User: The target is a CGGC domain-containing protein from Thermodesulfobacteriota: MKKAGIIRCLNTEAMCPGTACFKMAKEGKMGFESVGSVEVIGHVTCGGCPGKQILPRAEKMIEKGAEVIVLSSCIVGKHPGGRYYPCPFLPQIKQILETHIRDKAQIIYGTH
The starting antibody Fv, numbered sequentially along each chain, is: VH: QVQLQQSDAELVKPGASVKISCKASGYSLTRNILHWAKQKPEQGLEWIGYIYPYQDQIKYNEKFKGKATLTADKSSSTAYMQLNSLTSEDSAVYFCKRIKGEHWGQGTTLTVSS VL: DIQMTQSPASLSVSVGETVTITCRASENIEKYLAWYQQKQGKSPQLLVYAGDELADGVPSRFSGSGSGTQYSLKINSLQSEDFGSYYCQHYLGLIWTFGGGTRLEIK

Structure prediction before any mutation:
Amino acid sequence: MKKAGIIRCLNTEAMCPGTACFKMAKEGKMGFESVGSVEVIGHVTCGGCPGKQILPRAEKMIEKGAEVIVLSSCIVGKHPGGRYYPCPFLPQIKQILETHIRDKAQIIYGTH
Amino acid sequence: QVQLQQSDAELVKPGASVKISCKASGYSLTRNILHWAKQKPEQGLEWIGYIYPYQDQIKYNEKFKGKATLTADKSSSTAYMQLNSLTSEDSAVYFCKRIKGEHWGQGTTLTVSS
Amino acid sequence: DIQMTQSPASLSVSVGETVTITCRASENIEKYLAWYQQKQGKSPQLLVYAGDELADGVPSRFSGSGSGTQYSLKINSLQSEDFGSYYCQHYLGLIWTFGGGTRLEIK
């Protein structure tokens, strides 16, 4: 079972406890289908717009043993049944993560 | 449910100041960026600036520096825009909008009558 | 500052027609572009974000396209409720610039 770190949108943190993300991670469903069931070892926010803290937070979780870094659906802007308005800075966030950590961890875009 | 409720229409005299409010419910005002925009009658939309209370960050469109002042009150979940030294050019509808999501405030009509 | 040039300024069309509105940015805005519909006396309503992502609840007859400096909003099979004003808007770098708007009127 791989170890995963989840990064969520700061905007939604005040109102959303993240339980759907943990459920999908435990069951290996939705965004986690490519990796199966995972152990969530870290759960952090993006740190605020435009997301400058995402890379250092992802790197810290990798340092602590994360093999998978997951951007939650509240950042990615999701599937029809649970649609979120995507983070307006998602293109830059994807580029930064792909450039700096793709050789260190698998990156998943969306949890449910 | 996310809602941005703006203060009522204002009729003011030239030279005065006005403070327009935007009360947030259904989300955290402090953890979101809130933008403000102006729309004169029969004209397009014009960006005024934004406030981001979480990072104590405020940015203005250069055209509105000195005209507009953005603030937020975390305890009442209310953002404010003060407009100073009003002239007829400030007569417009003013909107607040959070960066993420679909909803705008309903707009506040300001009429500056000479 | 990034300038947004929206065309046409107005358009008179009939129900059932297909309409395309365009927006050109003075610089590459990397698909940080939104489209809004505004009915008279109402707030703008989001139609499209990120250049081509349809907002929740917006009918599929609306679509956005484009990249770089050129973007379009297409309305297929126009309905009577689609008349009003339309605006493009870039949001690159947390800065907003709106296009000049398009007034869509019934012929």

Model: All structures and outcomes here are model predictions, untested by experiment.

User: VH Arg31 contacts target Leu10 and forms a salt bridge with Glu13, while VL Tyr91 rests against target Pro88. How does VH R31P/VL Y91G compare with the starting reference?

Model: It probably underperforms by a wide margin. No reliable binding pose emerges. Proline may distort its loop and glycine removes an aromatic contact, but their effects cannot be separated.

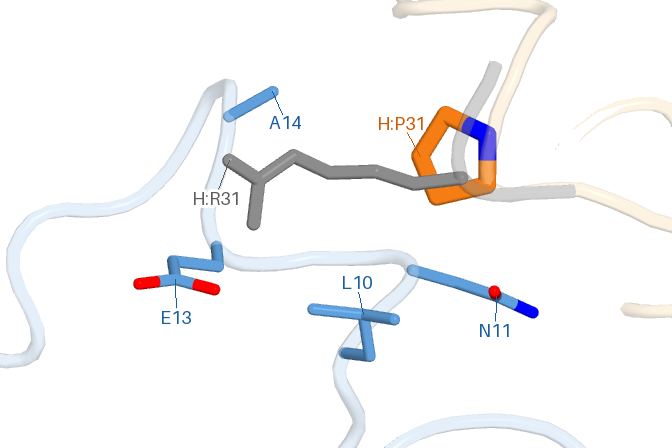
VH R31P is shown with the old side chain gray, the new one orange, and target Leu10, Asn11, Glu13 and Ala14 blue. The close-ups each come from a single predicted structure, whose polar contacts are dashed; the text follows the consensus of the predictions, so the two can differ.

User: VH Gly26 grazes target Met15, and VL Tyr91 meets target Pro88. Is VH G26P/VL Y91W likely to make the binder stickier?

Model: No, likely far less sticky. The complex cannot be modelled with confidence. Proline may not fit glycine's backbone shape, or tryptophan may crowd target Pro88.

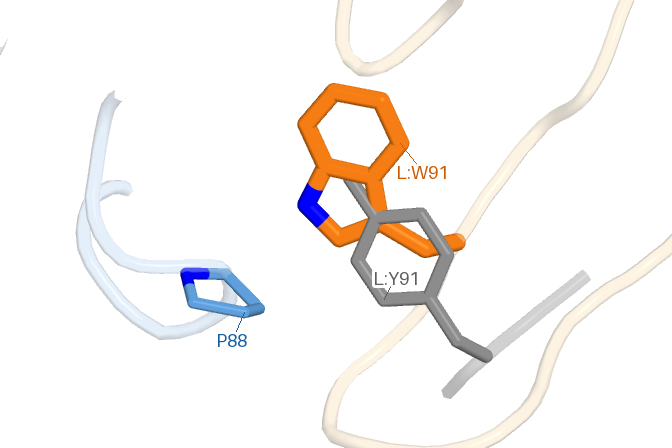
VL Y91W is shown beside target Pro88.

User: VH Tyr27 brushes target Met15, and VH Arg31 engages target Leu10 and Glu13. True or false: VH Y27N/R31I would outperform the reference.

Model: False, they are predicted to roughly tie. VH Asn27 grazes target Ala14, VH Ile31 has no lasting contact, and VH Lys100 loses its packing against target Tyr85. The salt bridge appears dispensable.

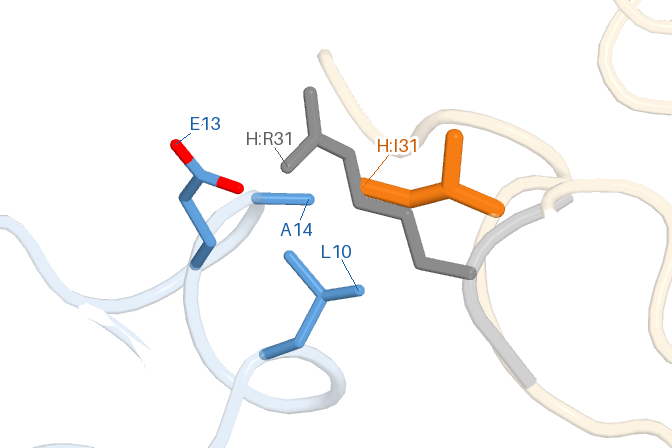
VH R31I is shown with target Leu10, Glu13 and Ala14.

User: Is the interaction likely to be reinforced by replacing that same arginine alone, with VH R31L?

Model: No, likely left as is. VH Leu31 keeps the contact with target Leu10, while VL Leu46 and Tyr49 lose target Tyr85. Again, the charge seems unnecessary in this design.

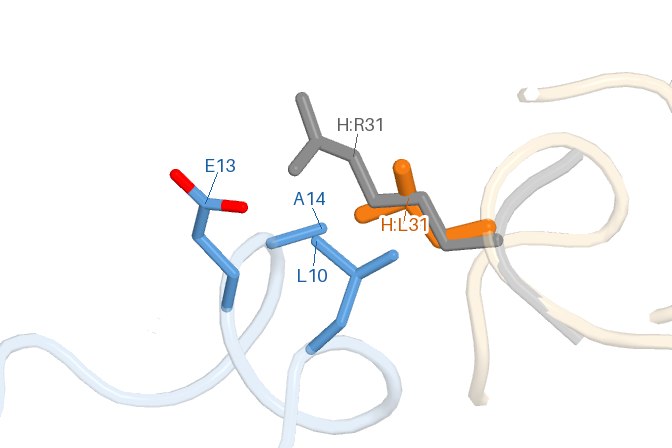
VH R31L is shown with target Leu10, Glu13 and Ala14.

User: VL Tyr49, a framework residue, lies against target Tyr85 and Pro86. Would VL Y49D hurt the binder's grip?

Model: Yes, it is predicted to weaken binding greatly. No dependable pose remains. A short, charged aspartate is probably a poor substitute for a ring against these largely nonpolar residues.

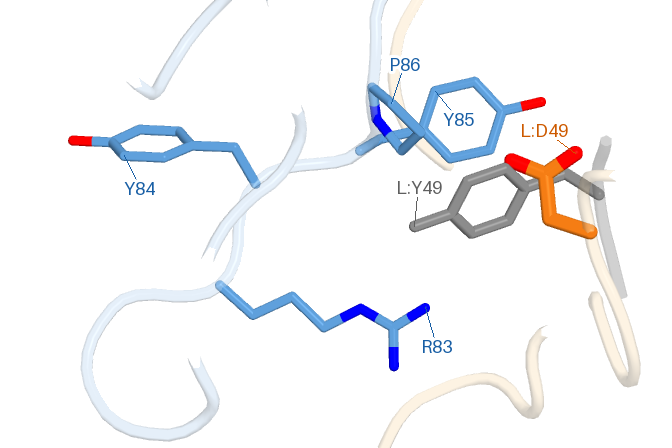
VL Y49D is overlaid on the reference pose near target Arg83, Tyr84, Tyr85 and Pro86.

User: VH Tyr52 in CDR-H2 covers target Gly48 and hydrogen-bonds to the Cys49 backbone. How does VH Y52L fare?

Model: It probably falls far below the reference. Its placement is uncertain. Leucine has neither the flat ring nor the hydroxyl that seem to suit this stretch of backbone.

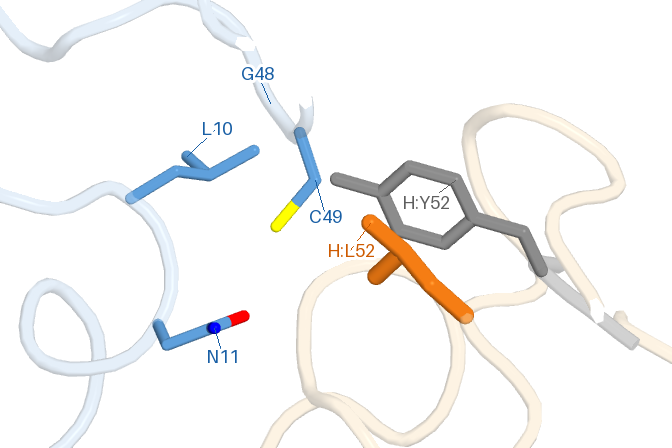
VH Y52L is shown with target Leu10, Asn11, Gly48 and Cys49.

User: VL Leu54 in CDR-L2 has no persistent target contact. Is VL L54Y likely to make the binder stickier?

Model: No, likely unchanged. Tyrosine does not engage the target either, which probably explains the tie. The starting design remains the reference.

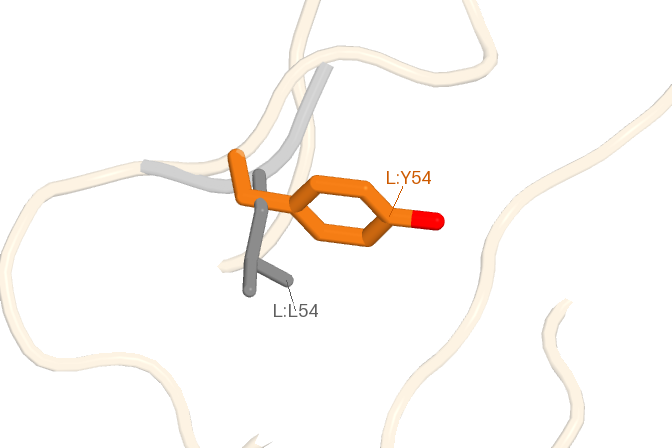
VL L54Y is shown with the old binder overlaid on the new pose and no target residue close enough to draw.

User: VL Tyr32 in CDR-L1 touches target Phe89, while VL Gly93 in CDR-L3 has no stable contact. True or false: VL Y32I/G93N would outperform the reference.

Model: True, it is predicted to, and it becomes the reference. VL Ile32 contacts target Phe89 and Gln92, and VL Asn93 brushes target Lys52 and Gln92. VL Glu30 and Lys31 now reach target Gln92 and Pro91 respectively. VH Arg31 trades target Leu10 for Ala14, and VL Leu46 loses target Tyr85. The smaller isoleucine may let CDR-L1 approach the target's Pro91–Gln92 helix, though neither mutation is isolated.

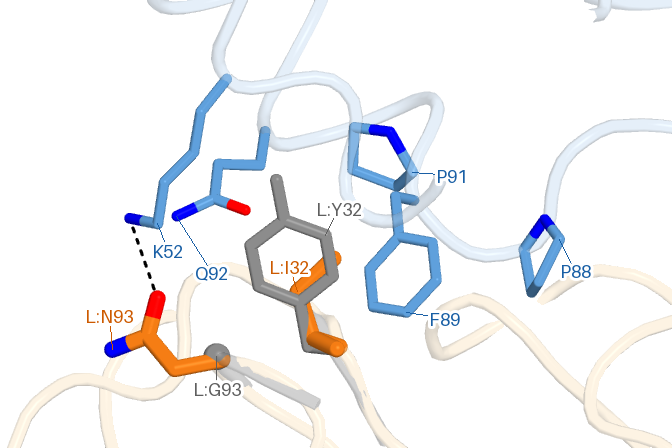
VL Y32I/G93N is shown with target Lys52, Pro88, Phe89, Pro91 and Gln92, the old binder overlaid on the new pose.

User: VH Arg31 now meets target Glu13 and Ala14, and VH Ile99 in CDR-H3 touches target Phe89. Is the interaction likely to be reinforced by VH R31L/I99L?

Model: No, likely badly undermined. VH Leu31 contacts target Leu10 and makes a backbone hydrogen bond to Asn11, while VH Leu99 spans target Cys49 and Phe89. VH Lys100 loses its hydrogen bonds to the target backbone at Cys74 and Tyr85. That loss may matter, but neither mutation can be singled out.

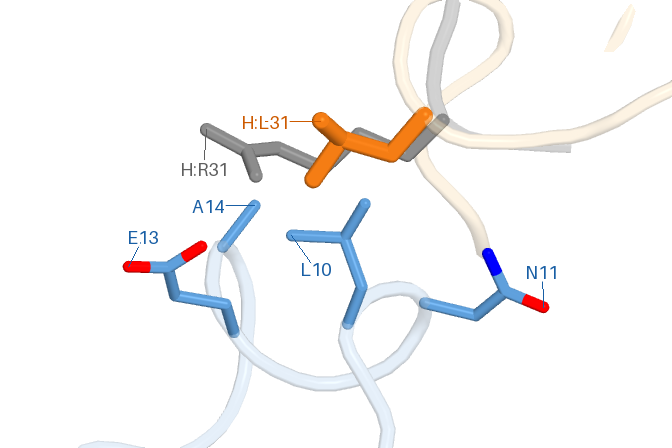
VH R31L is shown with target Leu10, Asn11, Glu13 and Ala14.

User: VL Tyr49 now touches target Pro86 and Pro88, while VL Tyr91 in CDR-L3 sits against target Pro88 and Phe89 and hydrogen-bonds to the Pro88 backbone. Would VL Y49K/Y91K hurt the grip?

Model: Yes, much weaker binding is expected. No trustworthy pose emerges. Flexible, charged lysines likely suit this nonpolar target loop poorly, although their separate effects are unknown.

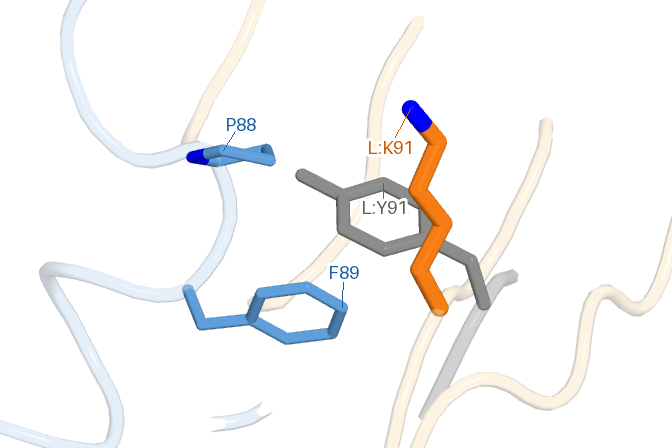
VL Y91K is overlaid on the reference pose beside target Pro88 and Phe89.

User: VL Y91F changes only that tyrosine facing target Pro88 and Phe89. How does it compare with the reference?

Model: It probably underperforms the reference. Phenylalanine keeps the ring contacts but lacks the hydrogen bond, suggesting that the hydroxyl matters. Elsewhere, VH Tyr52 trades packing at target Gly48 for a hydrogen bond to the Cys49 backbone, VH Arg31 loses target Ala14, and VL Ile32 loses target Gln92.

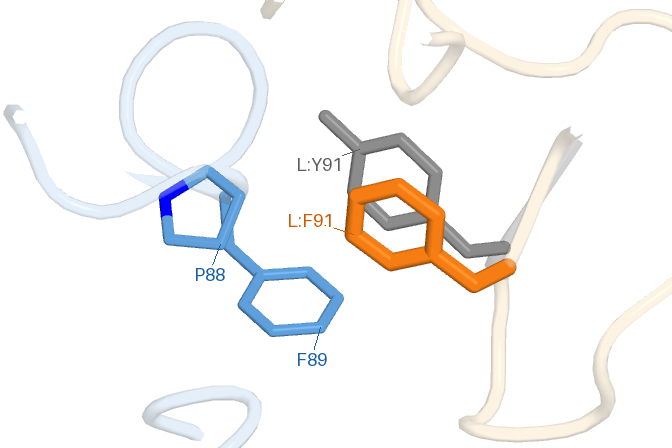
VL Y91F is shown with target Pro88 and Phe89.

User: VH Ile33 grazes target Cys49, VH Asp56 has no lasting contact, and VH Ile99 touches target Phe89. Is VH I33V/D56G/I99L likely to make the binder stickier?

Model: Yes, likely stickier, and it becomes the reference. VH Val33, Leu99 and Tyr52 all settle against target Cys49, with VH Tyr52 also bonding to its backbone and VH Leu99 keeping target Phe89. A closer fit around that cysteine may explain the gain. Since VH I99L also appears in a much poorer variant, credit belongs to the combination.

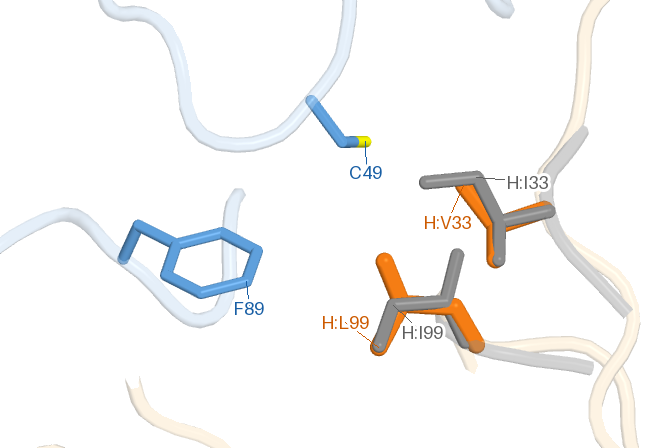
VH I33V/I99L is shown with target Cys49 and Phe89.

User: VH Leu99 bridges target Cys49 and Phe89. True or false: VH L99T would outperform the reference.

Model: False, it is predicted to do far worse. Threonine only skims target Cys49, Pro88 and Phe89, and VH Tyr52 loses its hold on target Cys49. Threonine is probably too short and polar here.

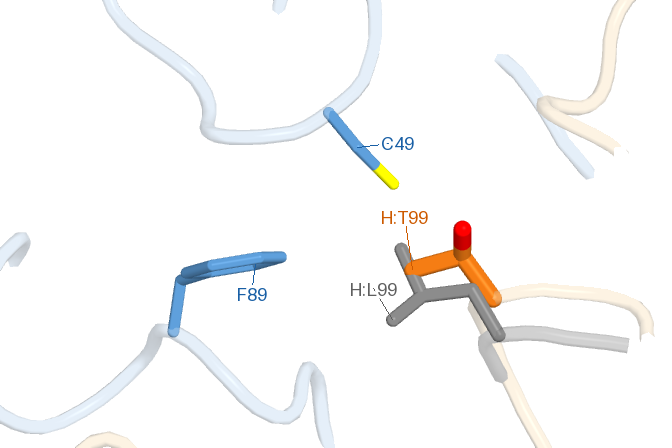
VH L99T is shown with target Cys49 and Phe89.

User: VH Arg98 brushes target Tyr85, and VL Tyr91 holds target Pro88 and Phe89. Is the interaction likely to be reinforced by VH R98S/VL Y91F?

Model: No, likely severely undermined. The pose changes, placing VL Phe91 against target Gln92, Gln95 and Ile96. The missing hydroxyl may contribute, and the arginine may help shape CDR-H3.

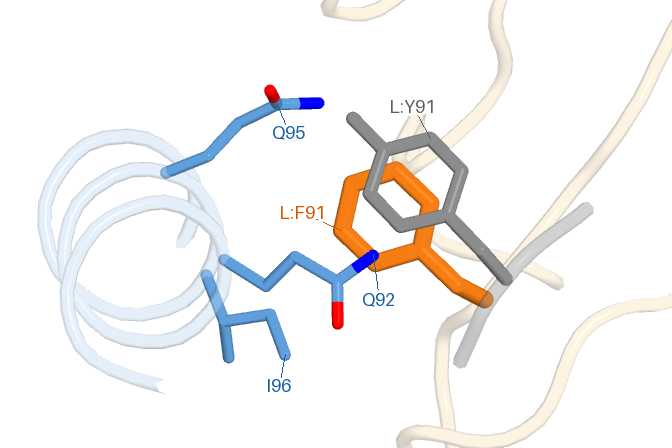
VL Y91F is shown with target Gln92, Gln95 and Ile96, the old binder overlaid on the new pose.

User: VH Glu102 in CDR-H3 only grazes target Tyr85. Would VH E102P hurt the grip?

Model: No, it is predicted to improve it and is carried forward. Proline nestles against target Tyr85, although VH Arg31 loses target Ala14 and VL Tyr49 loses target Pro86. Proline probably suits an aromatic face better than glutamate does, and may steady the loop.

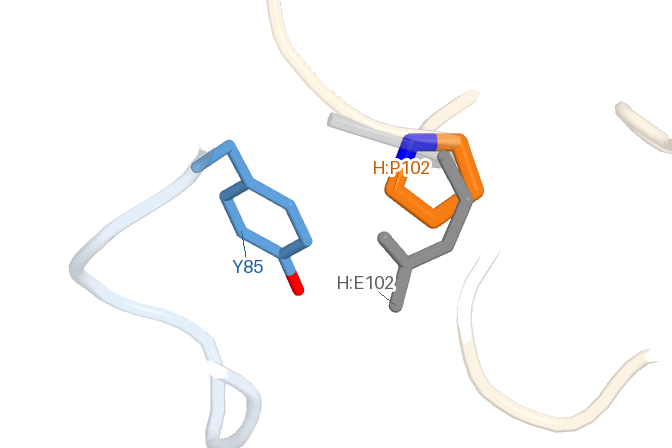
VH E102P is shown beside target Tyr85.

User: VH Asn32 contacts and hydrogen-bonds to target Asn11, VL Tyr91 holds target Pro88 and Phe89, and VL Leu92 skims target Gln92. How does VH N32H/VL Y91L/VL L92T compare?

Model: It probably underperforms the reference. VH His32 and VL Leu91 keep the packing but lose the hydrogen bonds, VL Thr92 has no stable contact, and VH Leu99 shifts from target Phe89 to Pro88. The lost bonds are a plausible cause, but no mutation is isolated.

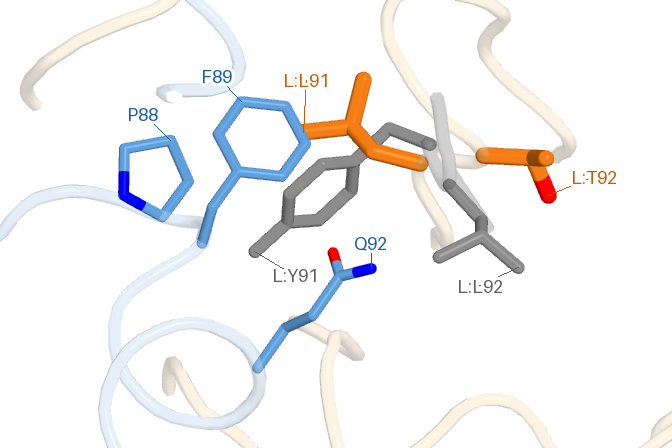
VL Y91L/L92T is shown with target Pro88, Phe89 and Gln92.

User: Which design is best overall, and what does this target want?

Model: The best carries VH I33V/D56G/I99L/E102P and VL Y32I/G93N, and is predicted to bind far better than the start: VH: QVQLQQSDAELVKPGASVKISCKASGYSLTRNVLHWAKQKPEQGLEWIGYIYPYQGQIKYNEKFKGKATLTADKSSSTAYMQLNSLTSEDSAVYFCKRLKGPHWGQGTTLTVSS VL: DIQMTQSPASLSVSVGETVTITCRASENIEKILAWYQQKQGKSPQLLVYAGDELADGVPSRFSGSGSGTQYSLKINSLQSEDFGSYYCQHYLNLIWTFGGGTRLEIK

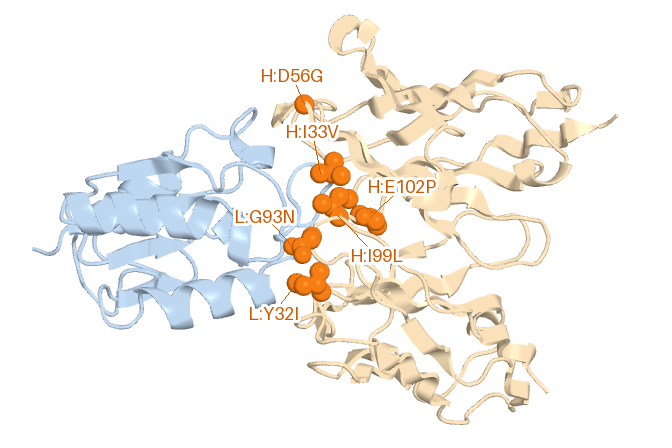
The final complex shows the target pale blue, the binder pale orange, and the changed side chains as orange spheres.

The predictions favor nonpolar packing supported by hydrogen bonds to the target backbone. They favor tyrosine at VL 91 for target Pro88 and Phe89, tyrosine at VH 52 for target Gly48 and Cys49, and a sizeable aliphatic residue at VH 99 between target Cys49 and Phe89. They also favor keeping the ring at VL 49 and placing proline at VH 102 against target Tyr85. VH Asn32 and Lys100 supply hydrogen bonds to target Asn11, while VL Ile32 and VH Val33 are supported only within their combinations.

The predictions argue against charged replacements facing the target's Tyr85–Phe89 loop, loss of the hydrogen-bonding tyrosines, and a small polar residue at VH 99. VH 31 tolerates leucine or isoleucine in the starting design, but that tolerance may not carry over to other backgrounds.